A lone tryptophan sits on a helix in the binding site of this UspA domain-containing protein, with an aliphatic patch to one side and a pair of glutamates to the other.

Target sequence: MKTLVLATDGSNYSDAAARCIADKTLFGSDVTVHVVHCMPDLSGDIKSLVGKAEVDAWYAEESTGAMASVCAILGAAGVPFERHALVGFPPERIVHHAQSAGAAAIVMGSHGRGVFVEALMGSVAGRVLAHAECPVVLVKAPKA

The starting design is a 68-residue minibinder with two helices and a short tail: SLFAQFMRDFNALLAKLLKEQLQLIADGGSKGEIEQGKKDILDALRDSFRKYDAKKVAMLDAGINPDA

Predicted starting complex, target first:
């Protein structure tokens, strides 16, 4: 059983990455998926004024919403998965999670429109590729 | 990039909302007003994220790289 990390922002680009896993052509069926979404860390002053419990509930609500579509795709295909709501700088948190989980690969969506690596990957994906210690798979969405 | 612009706008909104909430407390706002202010902060942050997500999706659907 291989662990894949699927980074999602709730877009149809991350949905395409989920469908790539779900069709089992590239990764097979002997996989489990860590669905990850990363929220920016709020300042300590805001947390103090609003309250930790309220801020934590807000993080959970936002990440649950963002992960909903990819979890539905994986669930419909019978692919085992876990939700991981991360807080911090997305490239750093994604790479750290993948390393801690012993991930076989990090799977991410890409709009796939550019001819150069930076134009294809975006800033988060480019930083993940630069620092990941496992393969990074960029999945292009079909043209609309 | 859209994300970098979003983070600058988000941090500016946070600073503004923090200042307003601190002023409410300093002006002797009631417990109800202070609690409503906390909810208003989280609602404003949620709206900011939803605007960013909507703009990102619109750019991607139009074939524009939001991270450029």

The tryptophan is target W58, the patch is L42, I46, L49 and V50, and the glutamates are E61 and E62. Edits always refer to the binder, and each mutant is compared with the template, the best design so far. All structures and outcomes here are computed predictions, plausible but untested by experiment.

## L42A

Binder L42, on the second helix, rests against target V50, E54 and W58. Cut back to alanine, it underperforms in silico, and the template stays. The mutant has no reliable pose, probably because a methyl group cannot cover the surface between the valine and the tryptophan.

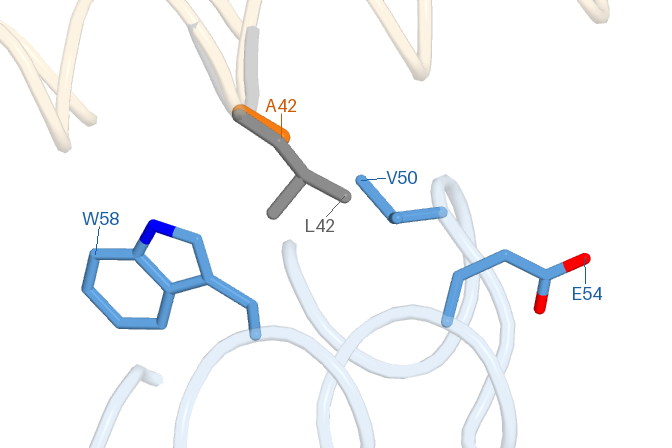
L42A laid onto the template's pose, with the old side chain gray, the new one orange and target V50, E54 and W58 blue. Each close-up shows one of several predicted models, with close polar atoms joined by dashes; some don't hold up in repeat predictions, and the text doesn't count them.

## R46I

One turn along, binder R46 forms salt bridges with target E61 and E62. Isoleucine here scores level with the template and is not kept. It leans on target W58 instead, the pose shifts, and binder L22 and L60 each lose a contact. The new hydrophobic packing may roughly repay those losses.

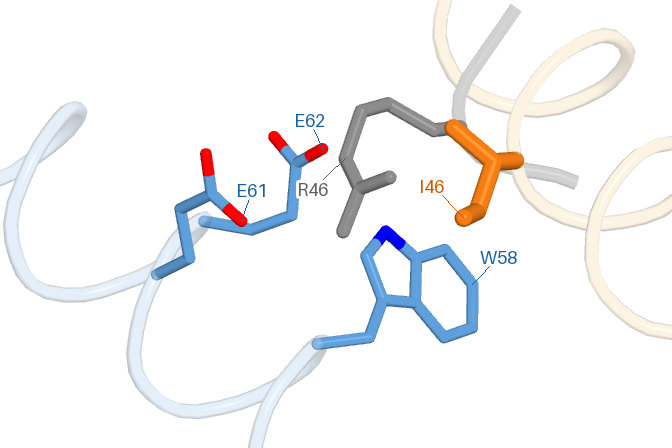
R46I with target W58, E61 and E62.

## L14F

On the first helix, binder L14 lies against target L42 and I46. The calculation disfavors phenylalanine here and cannot place the mutant with confidence. Although the patch is hydrophobic, a rigid ring may need more room than the leucine leaves.

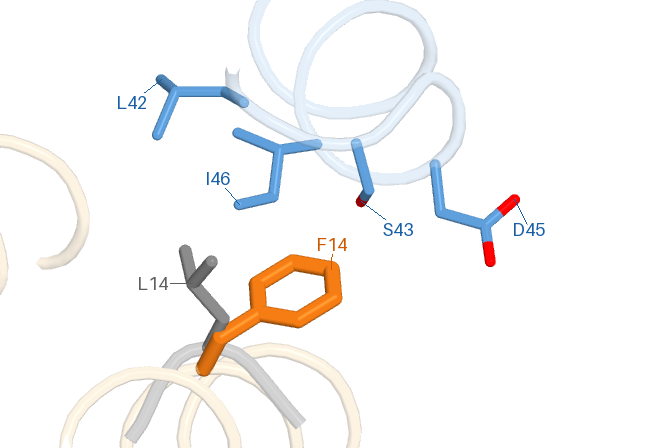
L14F beside target L42, S43, D45 and I46.

## L22F

Farther along that helix, binder L22 touches only target L49. The phenylalanine mutant scores below the template. With no dependable pose to inspect, the reason is a guess: a ring may fit against that leucine less easily than a flexible chain does.

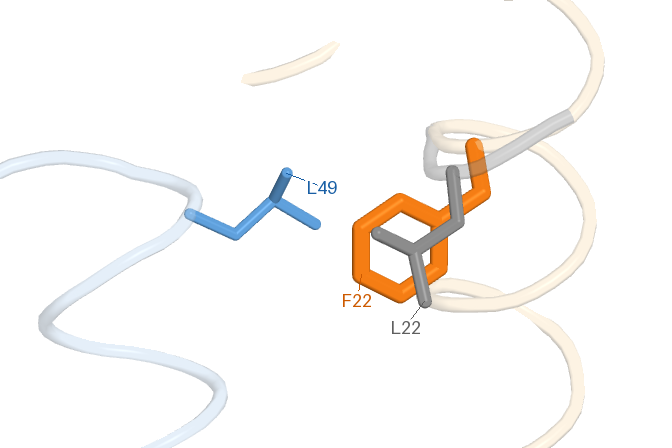
L22F next to target L49.

## F49H+D61P

Binder F49 sits among target M39, P40 and W58, while binder D61 grazes target N12 and Y13. The pair of edits is inferior by the score and gives no trustworthy pose. Histidine brings polarity to a hydrophobic spot and proline could distort the second helix, so either may be responsible.

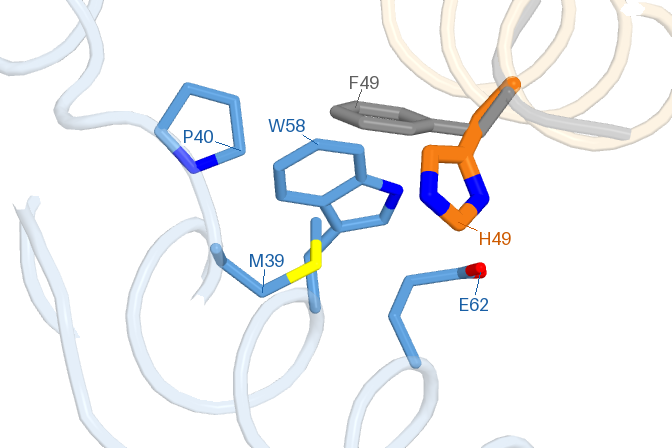
F49H laid onto the template's pose, with target M39, P40, W58 and E62.

## L18A

Binder L18, on the first helix, presses on target D45, I46 and L49. Alanine outperforms it in silico by a wide margin, and this mutant becomes the template. A18 touches only target I46, but binder I41 now reaches that residue too, and binder F3 gains target V124. The leucine probably crowded the target helix, so that trimming it lets the rest of the binder settle.

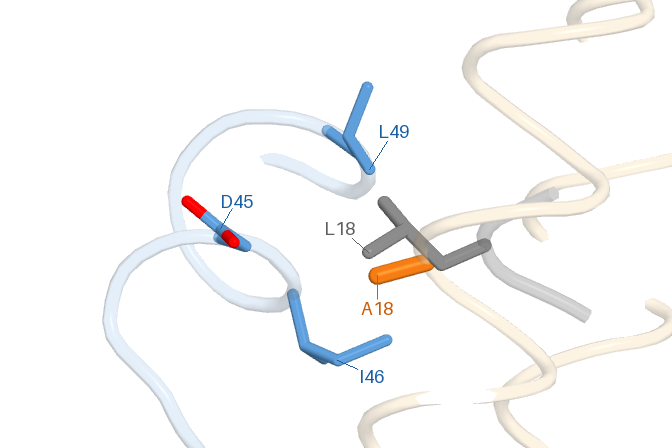
L18A facing target D45, I46 and L49.

## L14Y+A18I

Binder L14 and A18 share target I46, and L14 also meets target L42. This mutant scores far below the template. Y14 hydrogen bonds to target S43 and I18 reaches target L49, but binder F3 loses target F89 and V124, and binder F10 loses target P40. The added bulk may lever the start of the first helix away, though the two edits cannot be separated.

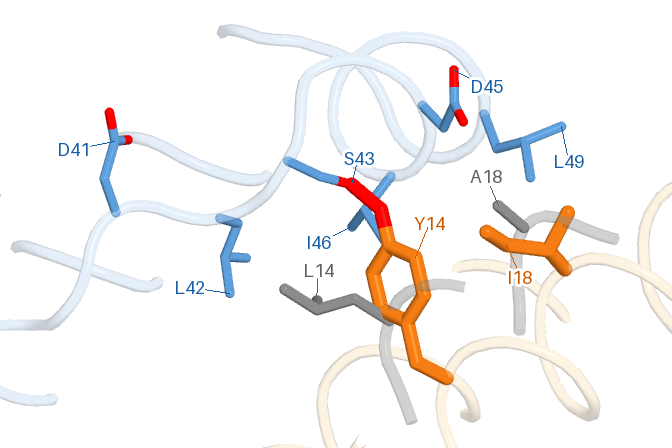
L14Y+A18I with target L42, S43, I46 and L49.

## F49I+N65P

Binder F49 contacts target M39, P40 and W58, and N65, in the binder's tail, just brushes target A119. The calculation favors the double mutant, and both edits enter the template. Binder I49 keeps all three partners, P65 rests on target A119, and binder R46 gains target W58. A smaller hydrophobe may make room around the tryptophan, or proline may steady the tail; this mutant alone cannot say which.

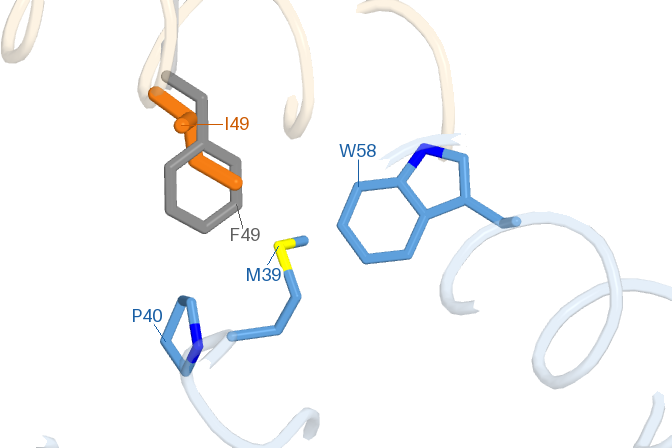
F49I among target M39, P40 and W58.

## P65N

Binder P65, which lies on target A119, goes back to asparagine. The score is essentially unchanged, and the template keeps its proline. N65 only skims target H111 and A119, and binder F3 loses target P91. Since the proline is dispensable, the preceding gain most likely came from F49I.

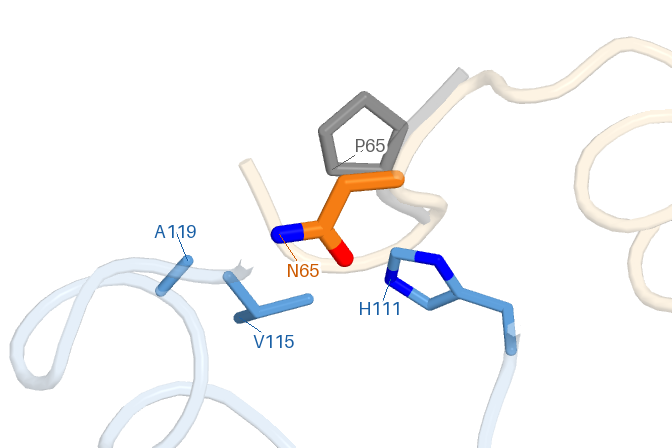
P65N near target H111, V115 and A119.

## L60A

Near the end of the second helix, binder L60 meets target Y13 and H111. Alanine is computed to be neutral and is not adopted. It still touches both rings, suggesting that the outer part of the leucine adds little. Binder D53 also ends up near target D9, a like charge.

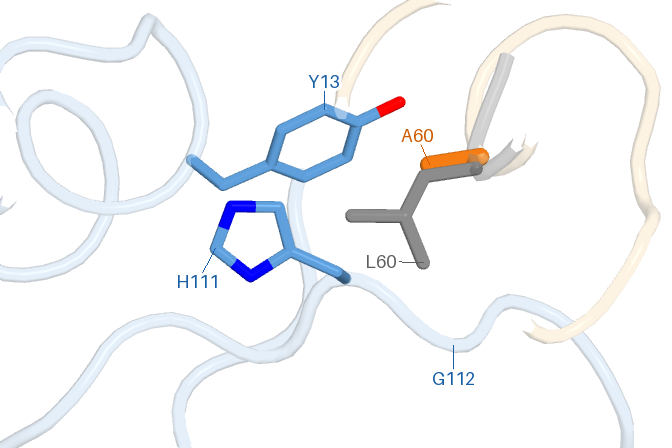
L60A with target Y13, H111 and G112.

## K38Q+L42I

Binder K38 lies on target V50, while binder L42 covers target V50 and W58 and makes a backbone hydrogen bond with the latter. The combination is strongly disfavored by the calculation. Q38 gains a hydrogen bond to the backbone of target L49, and I42 keeps the packing but not the bond to W58. Binder R46 also loses target W58 and E62. A β-branched residue at 42 may disturb the fit around the tryptophan, although K38Q could contribute.

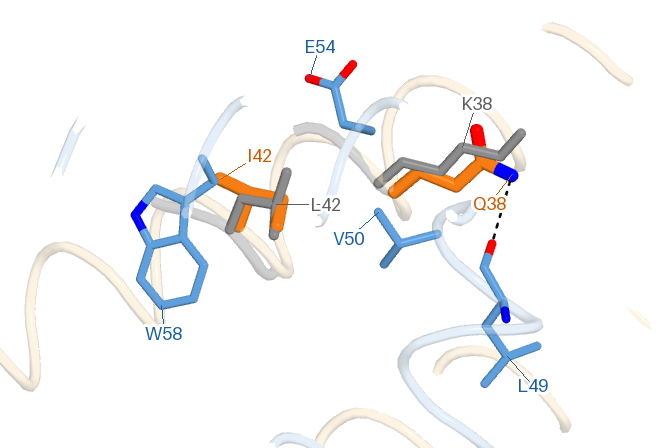
K38Q+L42I against target L49, V50, E54 and W58.

## A18I+D67S

Binder A18 touches target I46, and D67 in the tail sits on target G122 and hydrogen bonds to the backbone of S123. The mutant underperforms in silico. I18 spreads over target D45, I46 and L49, as the original leucine did, while binder L14 loses target L42 and S67 has no lasting contact. Renewed crowding at 18 fits the earlier results, but the released tail may also cost something.

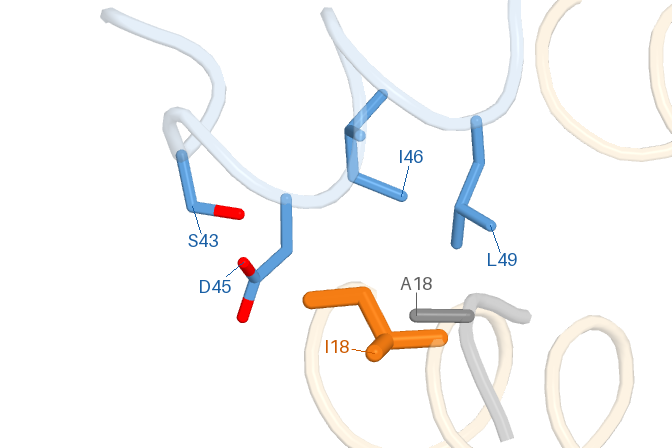
A18I facing target S43, D45, I46 and L49.

## L14Q+A26K+I49V+P65D

Binder L14 contacts target L42 and I46; binder I49 contacts target M39, P40 and W58; P65 lies on target A119; and A26 has no steady partner. Together the four edits score about even with the template, which stays. Q14 keeps its packing and adds a hydrogen bond to the backbone of target S43. V49 retains only target M39, D65 hardly reaches the target, and K26 stays free. A gain at 14 could be masking a loss at 49.

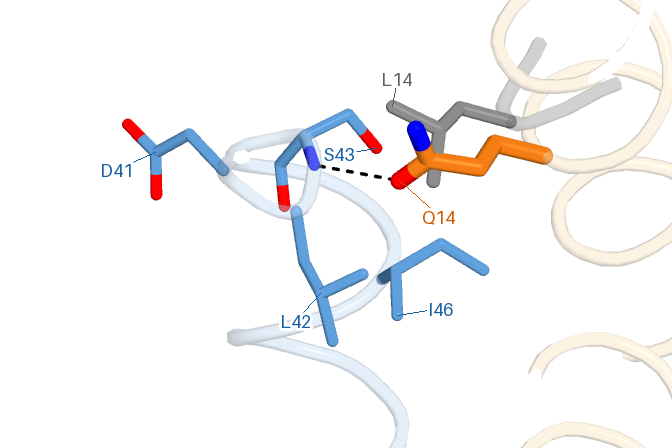
L14Q beside target D41, L42, S43 and I46.

## F3Y+R50K+L60A+D61E

Binder F3 nestles among target F89, P90, P91, V124 and R127, and binder R50 pairs with target E62. Binder L60 lies on target Y13 and H111, while D61 hydrogen bonds with target Y13 and R113. The calculation shows no real preference, so none of the edits is kept. Y3 holds only F89 and P90, K50 loses the salt bridge, and binder E61 makes only glancing contact. A60 adds a backbone hydrogen bond with target R113. The contacts do not readily explain why so many losses cost so little.

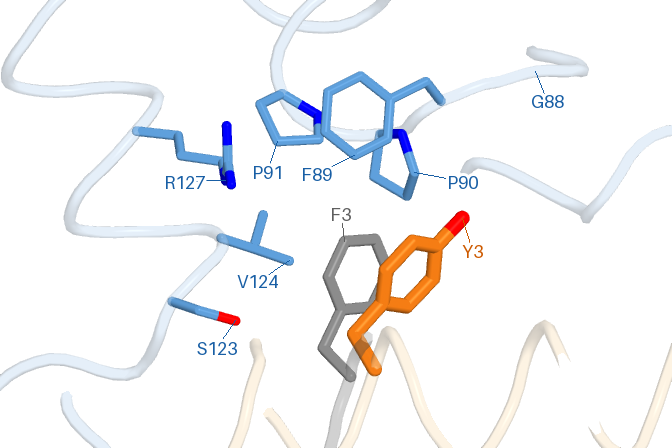
F3Y with target F89, P90, P91, V124 and R127.

## L22K

Binder L22, whose one partner is target L49, becomes lysine. The mutant ties with the template and is set aside. K22 still lies along that leucine and adds a salt bridge to target D45. Its flexible methylenes probably stand in for leucine as the phenylalanine ring could not, while an exposed salt bridge often adds little.

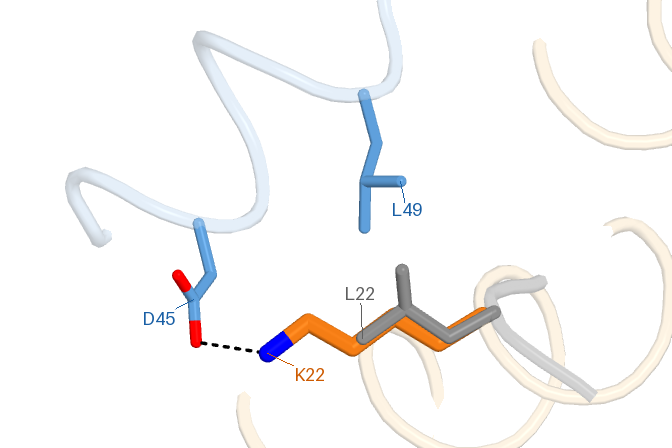
L22K next to target D45 and L49.

## F10P+L17F+L45R+D61E

Binder F10 covers target P40 and L42, and binder L45 covers target L42 and W58. Binder L17 brushes target I46, and D61 hydrogen bonds with target Y13 and R113. This set is computed to be highly unfavorable, and no convincing pose emerges. Proline within a helix and a charge in the hydrophobic center are the likeliest causes, though neither is tested alone.

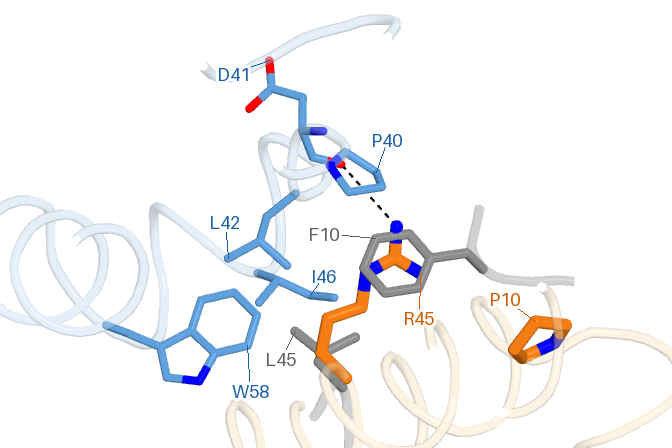
L45R and F10P laid onto the template's pose, with target P40, L42, I46 and W58.

## L60V

Binder L60, against target Y13 and H111, is shortened to valine. The score hardly moves, and the template is unchanged. V60 keeps both partners, although binder D61 loses its hydrogen bonds to Y13 and binder I49 slips off target P40. As with alanine, side-chain size seems to matter little here.

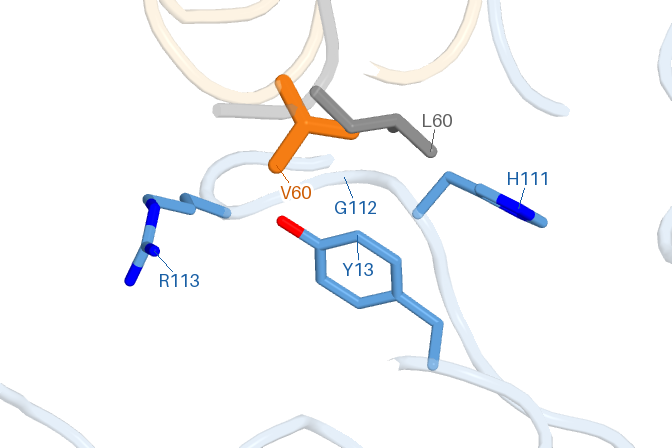
L60V with target Y13, H111, G112 and R113.

## F3Y+L14Q+D53L+P65N

Binder F3 sits in the cluster around target F89 and P90, L14 on target L42 and I46, and P65 on target A119. Binder D53, on the second helix, has no consistent contact. The mutant is superior by the score and becomes the template.

L53 now lies against target D9, and Q14 again hydrogen bonds to the backbone of target S43. Y3 keeps only F89 and P90, and N65 makes little contact. The other three edits have each appeared in neutral mutants, which points toward D53L: it replaces an acid near target D9 with a packing side chain. No mutant isolates it, however, and the combination may be what counts.

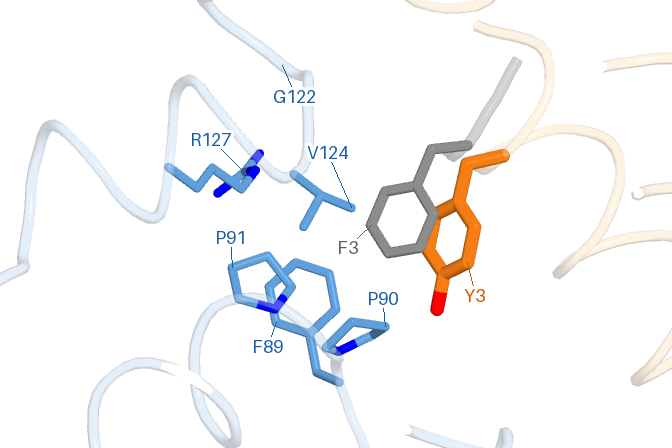
F3Y near target F89, P90, P91, V124 and R127.

## K38E+L45E+R50Q+N65L

Binder K38 touches target V50, L45 rests on target W58, R50 pairs with target E62, and N65 skims target H111 and A119. The mutant is far inferior by the score and cannot be placed reliably. Three of the edits make the binder more negative opposite an acidic target helix, and L45E puts a carboxylate against the tryptophan. Repulsion and the cost of burying a charge are both plausible reasons.

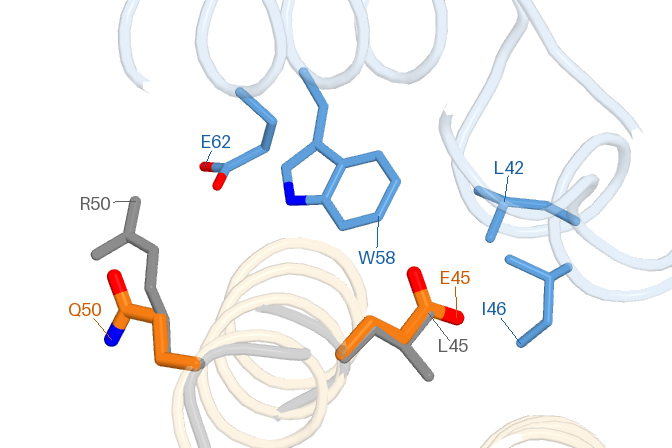
R50Q and L45E laid onto the template's pose, with target L42, I46, W58 and E62.

## The resulting design

The best design carries F3Y+L14Q+L18A+F49I+D53L relative to the start. It scores far above the starting design, and its interface is predicted with confidence.

Final sequence: SLYAQFMRDFNALQAKLAKEQLQLIADGGSKGEIEQGKKDILDALRDSIRKYLAKKVAMLDAGINPDA

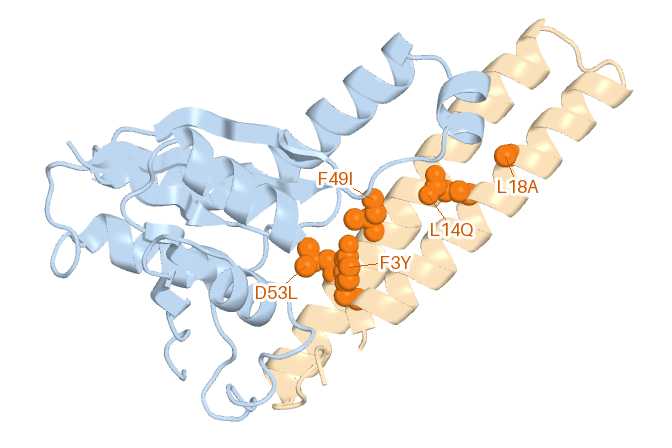
The whole final complex, with the target pale blue, the binder pale orange and the side chains that differ from the start as orange spheres.

## What this target wants from a binder

The predictions favor an aliphatic face around target W58, built from binder L42, L45 and I49. Leucine is preferred to alanine at 42, and isoleucine appears better than phenylalanine at 49. Binder K38 and I41 extend this face over target V50, and binder F10 covers target P40 and L42.

Opposite target I46 and L49, the first helix does best with little bulk. Alanine at binder position 18 gives the clearest single-edit gain. Position 14 accepts leucine or glutamine and position 22 leucine or lysine, whereas every mutant with an aromatic ring at either is disfavored.

The target's acids are matched in the model by binder R46 and R50 at the glutamate pair, and by K56 and an uncharged L53 at target D9, although losing an arginine's salt bridges can be tolerated. Binder positions 60 and 65 are permissive, and position 3 takes phenylalanine or tyrosine. On the less direct evidence of combined edits, the predictions argue against a charge at binder position 45, proline within the helices, and added negative charge facing the helix that carries target W58.